User: The target is a nucleotidyltransferase domain-containing protein from Bacteroidota.

Target sequence: MRDLILDKKHIDALCQEHKVENLYLFGSVLSENYNDSSDIDILVKFSPMDLYDYFDNYLSLKDALSQYFGKEVDLVEVQALKNPILIQSINTNKYQIYGRKNPEILV

Starting antibody Fv, with heavy (HC) and light (LC) chains each numbered sequentially: VH: QITLKESGPTLVKPTQTLTLTCTFSGFSLETVPVSISWIRQPPGKALEWLASIDMFDDKQYNPSLKSRLTVTKDTSKNQVVLTMTNMDPVDTATYYCARARMKTFYYWGQGTLVTVSS VL: DIQMTQSPSSLSTSVGDRVTITCRASQDITDKLAWYQQKPGKAPKLLIHDASTLRSGVASRFSGSGSGTDFTFTISSLQPEDVATYFCQQAIPYSLTFGQGTKLEIK

Advisor: All structures and binding outcomes here are computed predictions, not measurements.

User: Suppose someone swaps in HC Arg99Tyr. Is that an upgrade?

Advisor: No, a predicted downgrade. The arginine forms a salt bridge with target Asp3, while tyrosine finds no lasting partner. Losing the positive charge probably explains it, and the starting design remains the baseline.

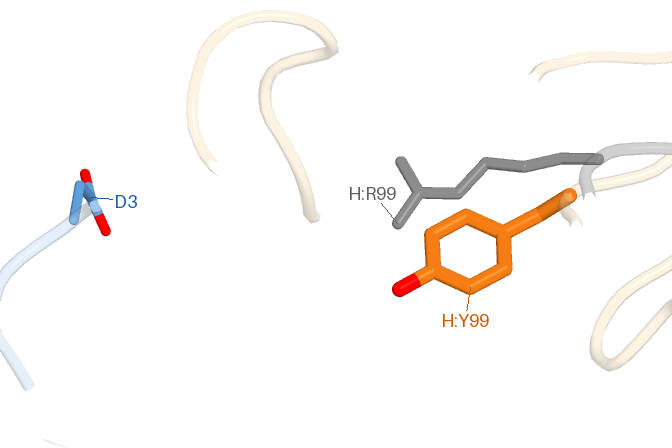
HC Arg99Tyr beside target Asp3, with the old side chain gray, the new one orange and the target blue. Each close-up shows one of several predicted models, with close polar atoms joined by dashes; the discussion ignores those that don't recur across predictions.

User: I'm tempted to drop HC Asp58Thr from the panel. Would I miss a better binder?

Advisor: No, drop it; predicted binding declines sharply. This CDR-H2 aspartate rests against target Lys101 and forms a salt bridge with it. With neutral threonine, the antibody cannot be reliably placed, suggesting that the charge pair is an anchor.

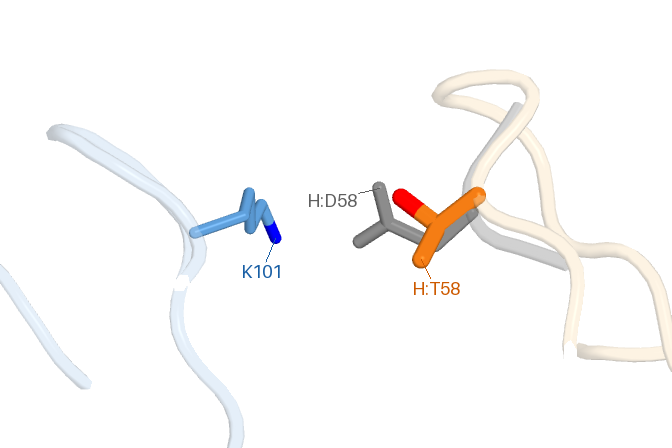
HC Asp58Thr near target Lys101, overlaid on the baseline pose.

User: Any binding penalty from LC Lys32Tyr?

Advisor: Yes, a predicted penalty. The CDR-L1 lysine only grazes target Thr92 and Asn93. Tyrosine packs against both and hydrogen-bonds to target Ser89 and Asn93, so the contacts don't explain the decline.

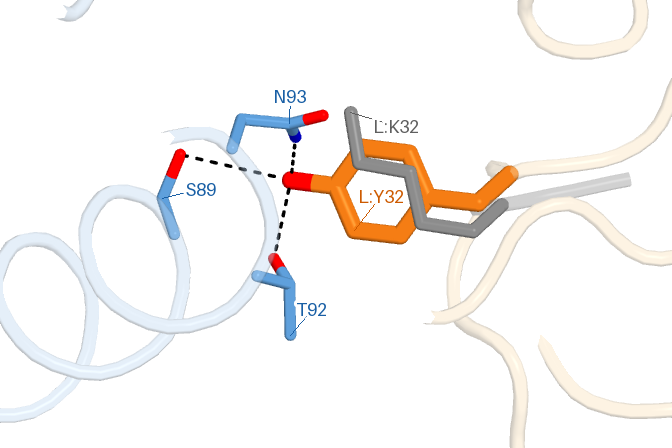
LC Lys32Tyr with target Ser89, Thr92 and Asn93.

User: If we introduce HC Arg101Phe, Tyr106Leu and Tyr107Phe with LC Asp28Ala, should we expect improvement?

Advisor: No, expect a steep decline, with no dependable binding pose. In the baseline, HC Arg101 pairs with target Asp3, HC Tyr106 lies against target Glu32, and the other two make little or no contact. The lost charge is a suspect, but no swap is isolated.

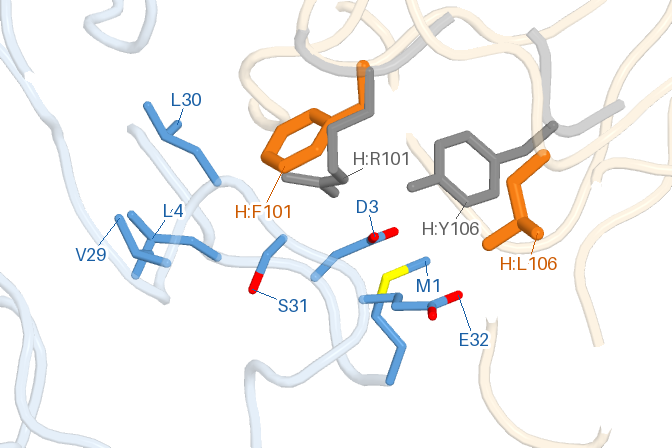
HC Arg101Phe and Tyr106Leu around target Asp3, Leu30 and Glu32.

User: Is LC Arg55Lys bad news for binding?

Advisor: Yes, very bad news in the prediction. This CDR-L2 arginine merely brushes target Glu32, and lysine keeps its charge, yet the variant's placement becomes uncertain. That faint contact doesn't account for the loss.

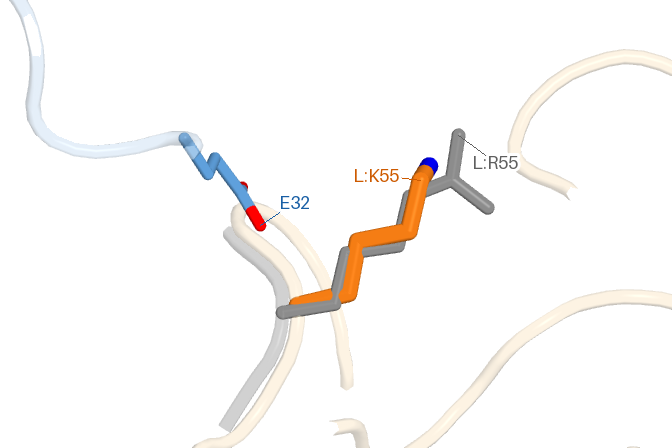
LC Arg55Lys beside target Glu32.

User: Is the variant with HC Glu30Ala, Arg99Lys and Met102Asp plus LC Asp28Ile better than the baseline?

Advisor: No, it is modelled as a much poorer binder, with no trustworthy pose. HC Met102 normally nestles against target Leu30, Asn93 and Lys94, where a charged aspartate may fit badly. Lysine could also disturb the bridge from HC position 99 to target Asp3. The other two positions hardly engage the target, but the effects cannot be separated.

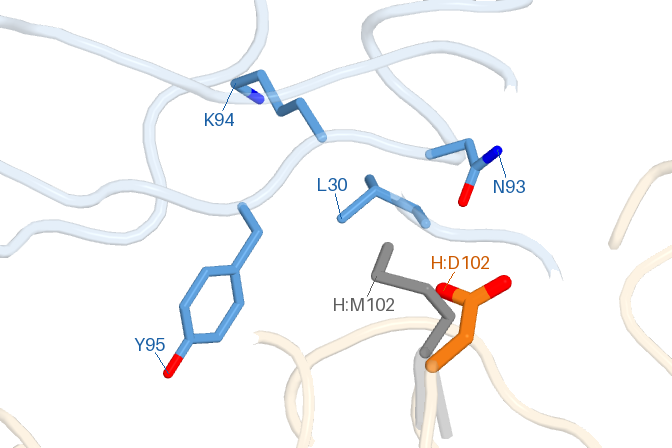
HC Met102Asp among target Leu30, Asn93, Lys94 and Tyr95.

User: Would swapping in HC Tyr107Arg be an upgrade?

Advisor: No, a large predicted downgrade. This CDR-H3 tyrosine only skims target Met1, yet arginine leaves the complex poorly defined. The ring may support the antibody's own structure, which target contacts wouldn't reveal.

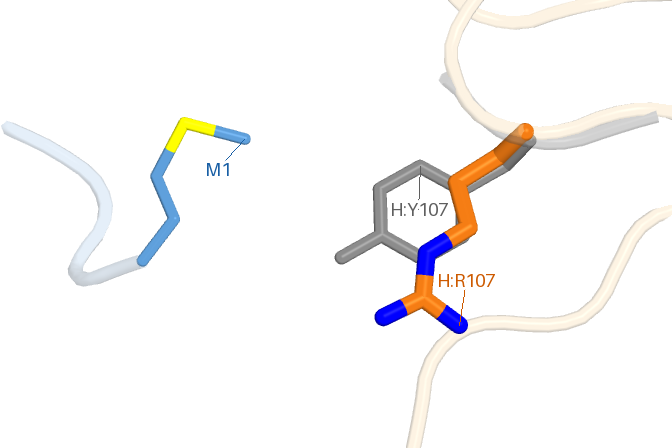
HC Tyr107Arg near target Met1, overlaid on the baseline pose.

User: If I drop LC Arg55His, do I miss a better binder?

Advisor: Yes, keep it; it is predicted to bind better and becomes the baseline. Where arginine brushes target Glu32, histidine packs against it and forms a hydrogen bond, although HC Arg101 loses its salt bridge to target Asp3. Since lysine fares badly here, the compact ring's geometry probably matters more than positive charge.

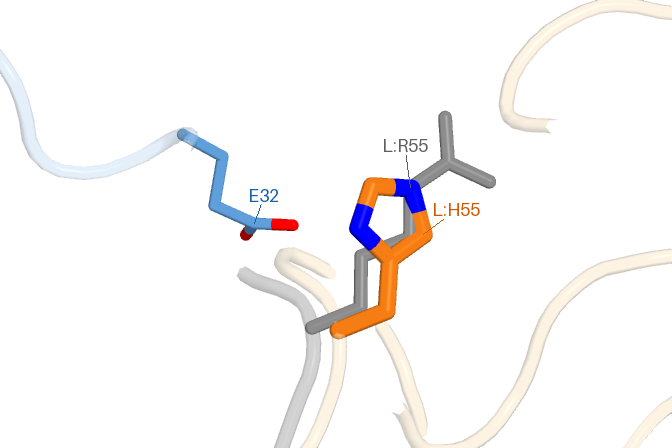
LC Arg55His beside target Glu32.

User: Any penalty from HC Ser35Phe?

Advisor: Yes, a heavy predicted penalty. This CDR-H1 serine has no persistent target contact, and the variant has no reliable pose. A bulky ring may crowd the neighbouring loops.

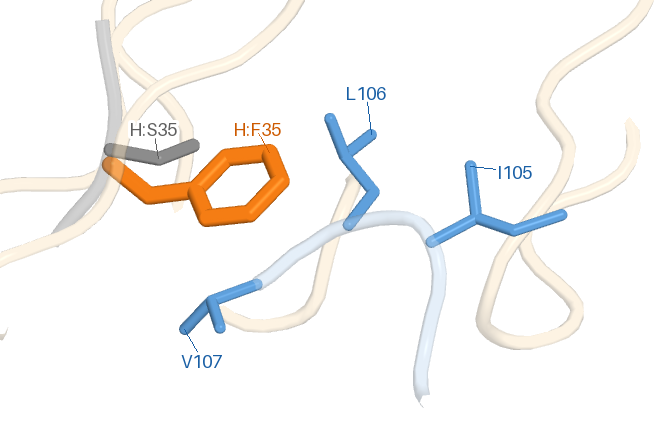
HC Ser35Phe with target Ile105, Leu106 and Val107, overlaid on the baseline pose.

User: Should we expect improvement from HC Phe27Leu with LC Leu54Phe, Tyr94Phe and Leu96Ile?

Advisor: No, expect a large decline and an uncertain pose. HC Phe27 grazes target Asp3, LC Tyr94 grazes target Pro103, and neither LC leucine holds a steady contact. Disturbed packing within the antibody is possible, but the contacts identify no cause.

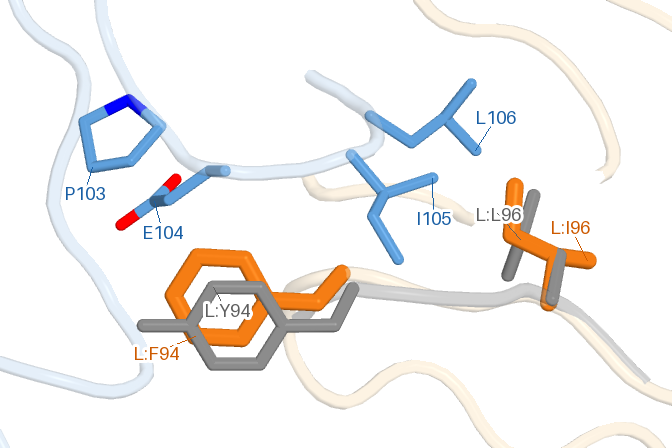
LC Tyr94Phe and Leu96Ile near target Pro103 to Leu106, overlaid on the baseline pose.

User: Is HC Pro33Ala bad news for binding?

Advisor: No, the prediction is good news, and it joins the baseline. Alanine keeps proline's packing with target Leu4, Leu6 and Tyr95 and adds a main-chain hydrogen bond to Leu4. Unlike proline, it has a backbone NH and more freedom, which may help CDR-H1 align with the target. HC Phe56 also reaches target Leu6, and HC Arg101 hydrogen-bonds to the backbone of target Arg2.

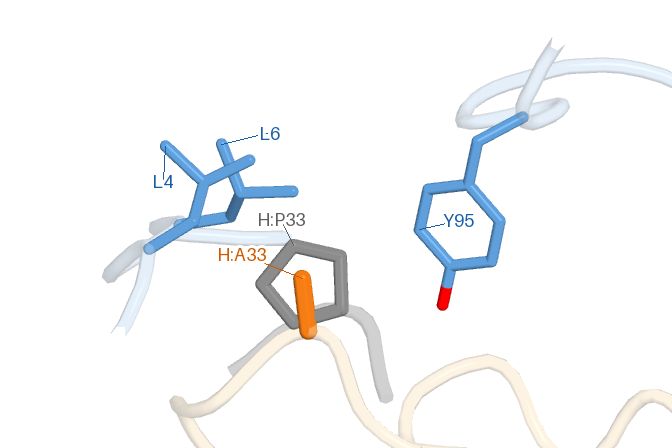
HC Pro33Ala with target Leu4, Leu6 and Tyr95.

User: Does the variant with HC Asp54Met, Phe56Leu and Arg99His plus LC Lys32Ser beat the baseline?

Advisor: No, its predicted binding is far poorer, and its placement is unclear. The swaps put several contacts at risk: HC Asp54's hydrogen bond to target Tyr95, HC Phe56's packing around that tyrosine, HC Arg99's bridge to target Asp3, and LC Lys32's contact with target Thr92. None can take the blame alone.

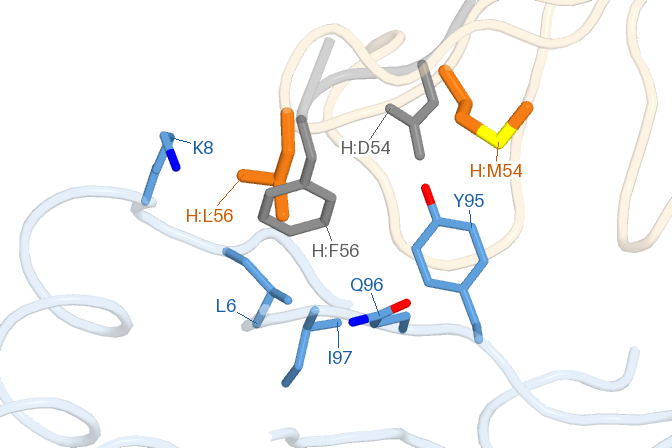
HC Phe56Leu and Asp54Met near target Leu6, Lys8, Tyr95 and Ile97.

User: Suppose we swap in HC Phe56Val. An upgrade?

Advisor: Yes, a predicted upgrade, and it carries forward. Phenylalanine touches target Leu6, Lys8, Tyr95 and Ile97, whereas valine lies along target Gln96, Ile97 and Tyr98. Backbone hydrogen bonds appear from HC Glu30 to target Lys8 and from HC Val34 to target Tyr95, while HC Ala33 loses its hold on target Leu4 and Leu6. The smaller, branched side chain seems to let the loops resettle against the target's strand.

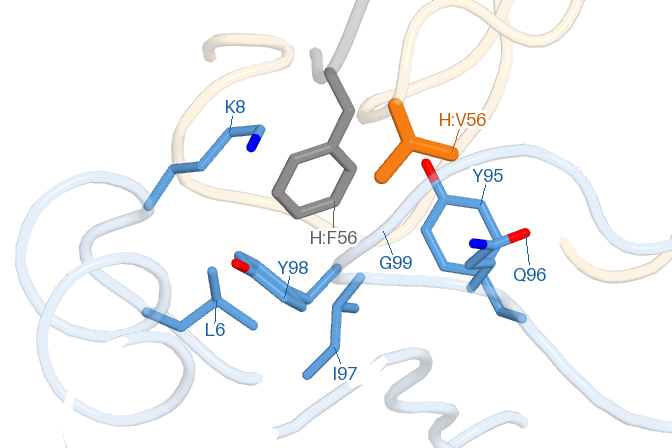
HC Phe56Val with target Leu6, Lys8 and Tyr95 to Gly99.

User: Would dropping the variant with HC Val32Asn, Ala33Trp and Asp58Gln plus LC His49Asn cost me a better binder?

Advisor: No, drop it; computed binding falls steeply, and no convincing pose emerges. Glutamine removes the charge facing target Lys101, and tryptophan may crowd target Tyr95. HC Val32's packing with target Asp3 and LC His49's hydrogen bond to target Glu32 are also at stake, so the cause remains open.

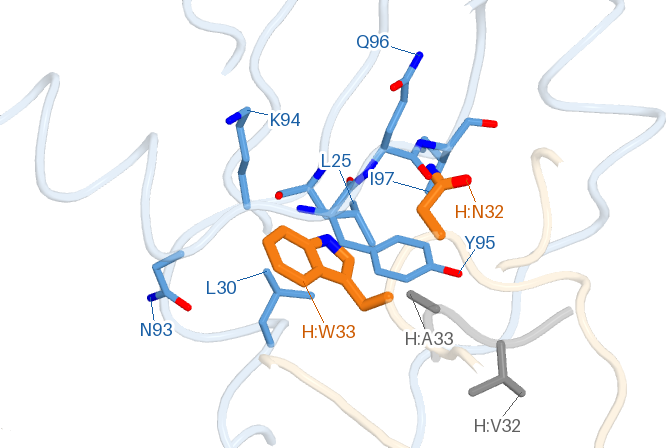
HC Ala33Trp and Val32Asn near target Leu25, Leu30 and Tyr95, overlaid on the baseline pose.

User: Any penalty from HC Glu30Asp and Met102Leu with LC Asp31Thr and Ser56Arg?

Advisor: None; it's a predicted bonus, and all four enter the baseline. HC Asp30 keeps the backbone bond to target Lys8 and adds packing there. HC Leu102, like methionine, sits against target Leu30 and Asn93. LC Arg56 retains the backbone hydrogen bond to target Glu32 and reaches target Met1, while LC position 31 still has no steady contact. Elsewhere, LC Lys32 hydrogen-bonds to target Asn93 and LC Pro93 meets target Thr92. The credit belongs to the group.

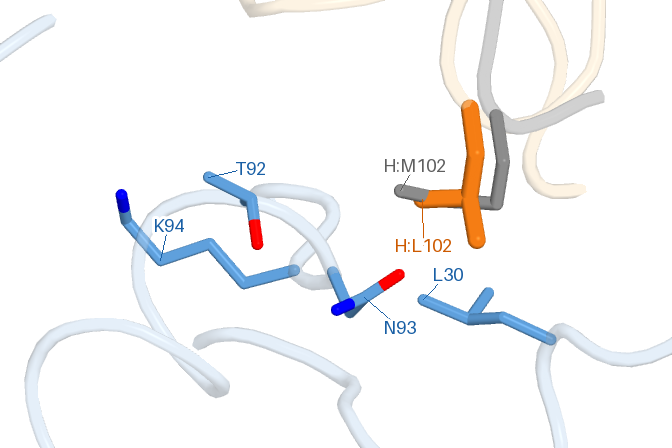
HC Met102Leu among target Leu30, Thr92, Asn93 and Lys94.

User: If we introduce HC Met55Pro, should the binder improve?

Advisor: No, expect a large decline. This CDR-H2 methionine spans target Leu6, Lys8, Tyr95 and Ile97, with a backbone hydrogen bond to Tyr95. Proline scarcely reaches Leu6 and Tyr95, and CDR-H1 loses contacts with target Lys8 and Asp3. Its short reach and missing backbone NH probably both hurt.

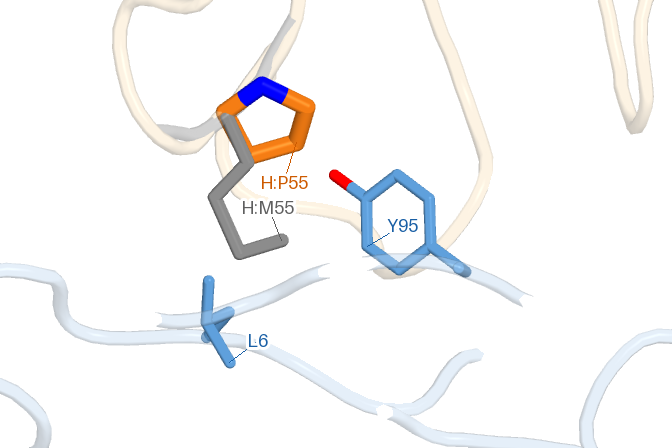
HC Met55Pro near target Leu6 and Tyr95, with the baseline overlaid on the variant's pose.

User: Which design comes out best?

Advisor: The one carrying HC Glu30Asp, Pro33Ala, Phe56Val and Met102Leu with LC Asp31Thr, Arg55His and Ser56Arg. It is predicted to bind far better than the start, with a confidently modelled interface.

Its sequence: VH: QITLKESGPTLVKPTQTLTLTCTFSGFSLDTVAVSISWIRQPPGKALEWLASIDMVDDKQYNPSLKSRLTVTKDTSKNQVVLTMTNMDPVDTATYYCARARLKTFYYWGQGTLVTVSS VL: DIQMTQSPSSLSTSVGDRVTITCRASQDITTKLAWYQQKPGKAPKLLIHDASTLHRGVASRFSGSGSGTDFTFTISSLQPEDVATYFCQQAIPYSLTFGQGTKLEIK

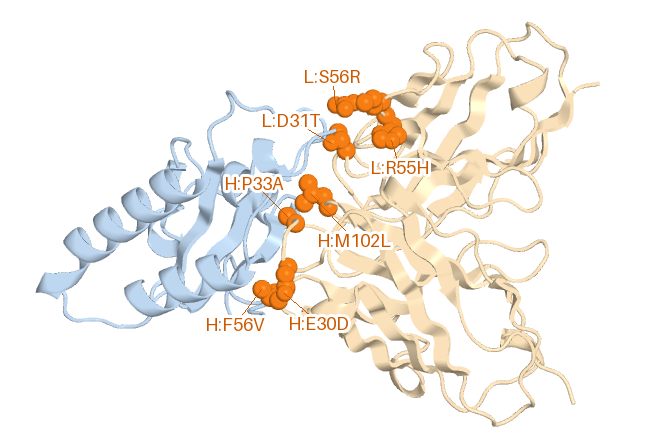
The final complex, with the target pale blue, the antibody pale orange and changed side chains as orange spheres.

User: What does this target want from a binder?

Advisor: The predictions favor CDR-H1 backbone pairing with target Leu6 and Lys8, and well-sized nonpolar side chains around target Tyr95 to Tyr98: small HC Ala33, long HC Met55 and compact HC Val56. HC Leu102 covers target Leu30, though its individual benefit is unknown.

They also favor complementary charges, with HC Arg99 and Arg101 facing target Asp3 and HC Asp58 facing target Lys101. Target Glu32 takes hydrogen bonds from LC His49, His55 and the backbone of LC Arg56.

They disfavor neutral replacements at HC 58 or 99, proline at HC 33 or 55, and lysine at LC 55. Phenylalanine at HC 35 and arginine at HC 107 show that positions with little target contact can still be sensitive, while tyrosine at LC 32 shows that extra contacts need not improve predicted binding.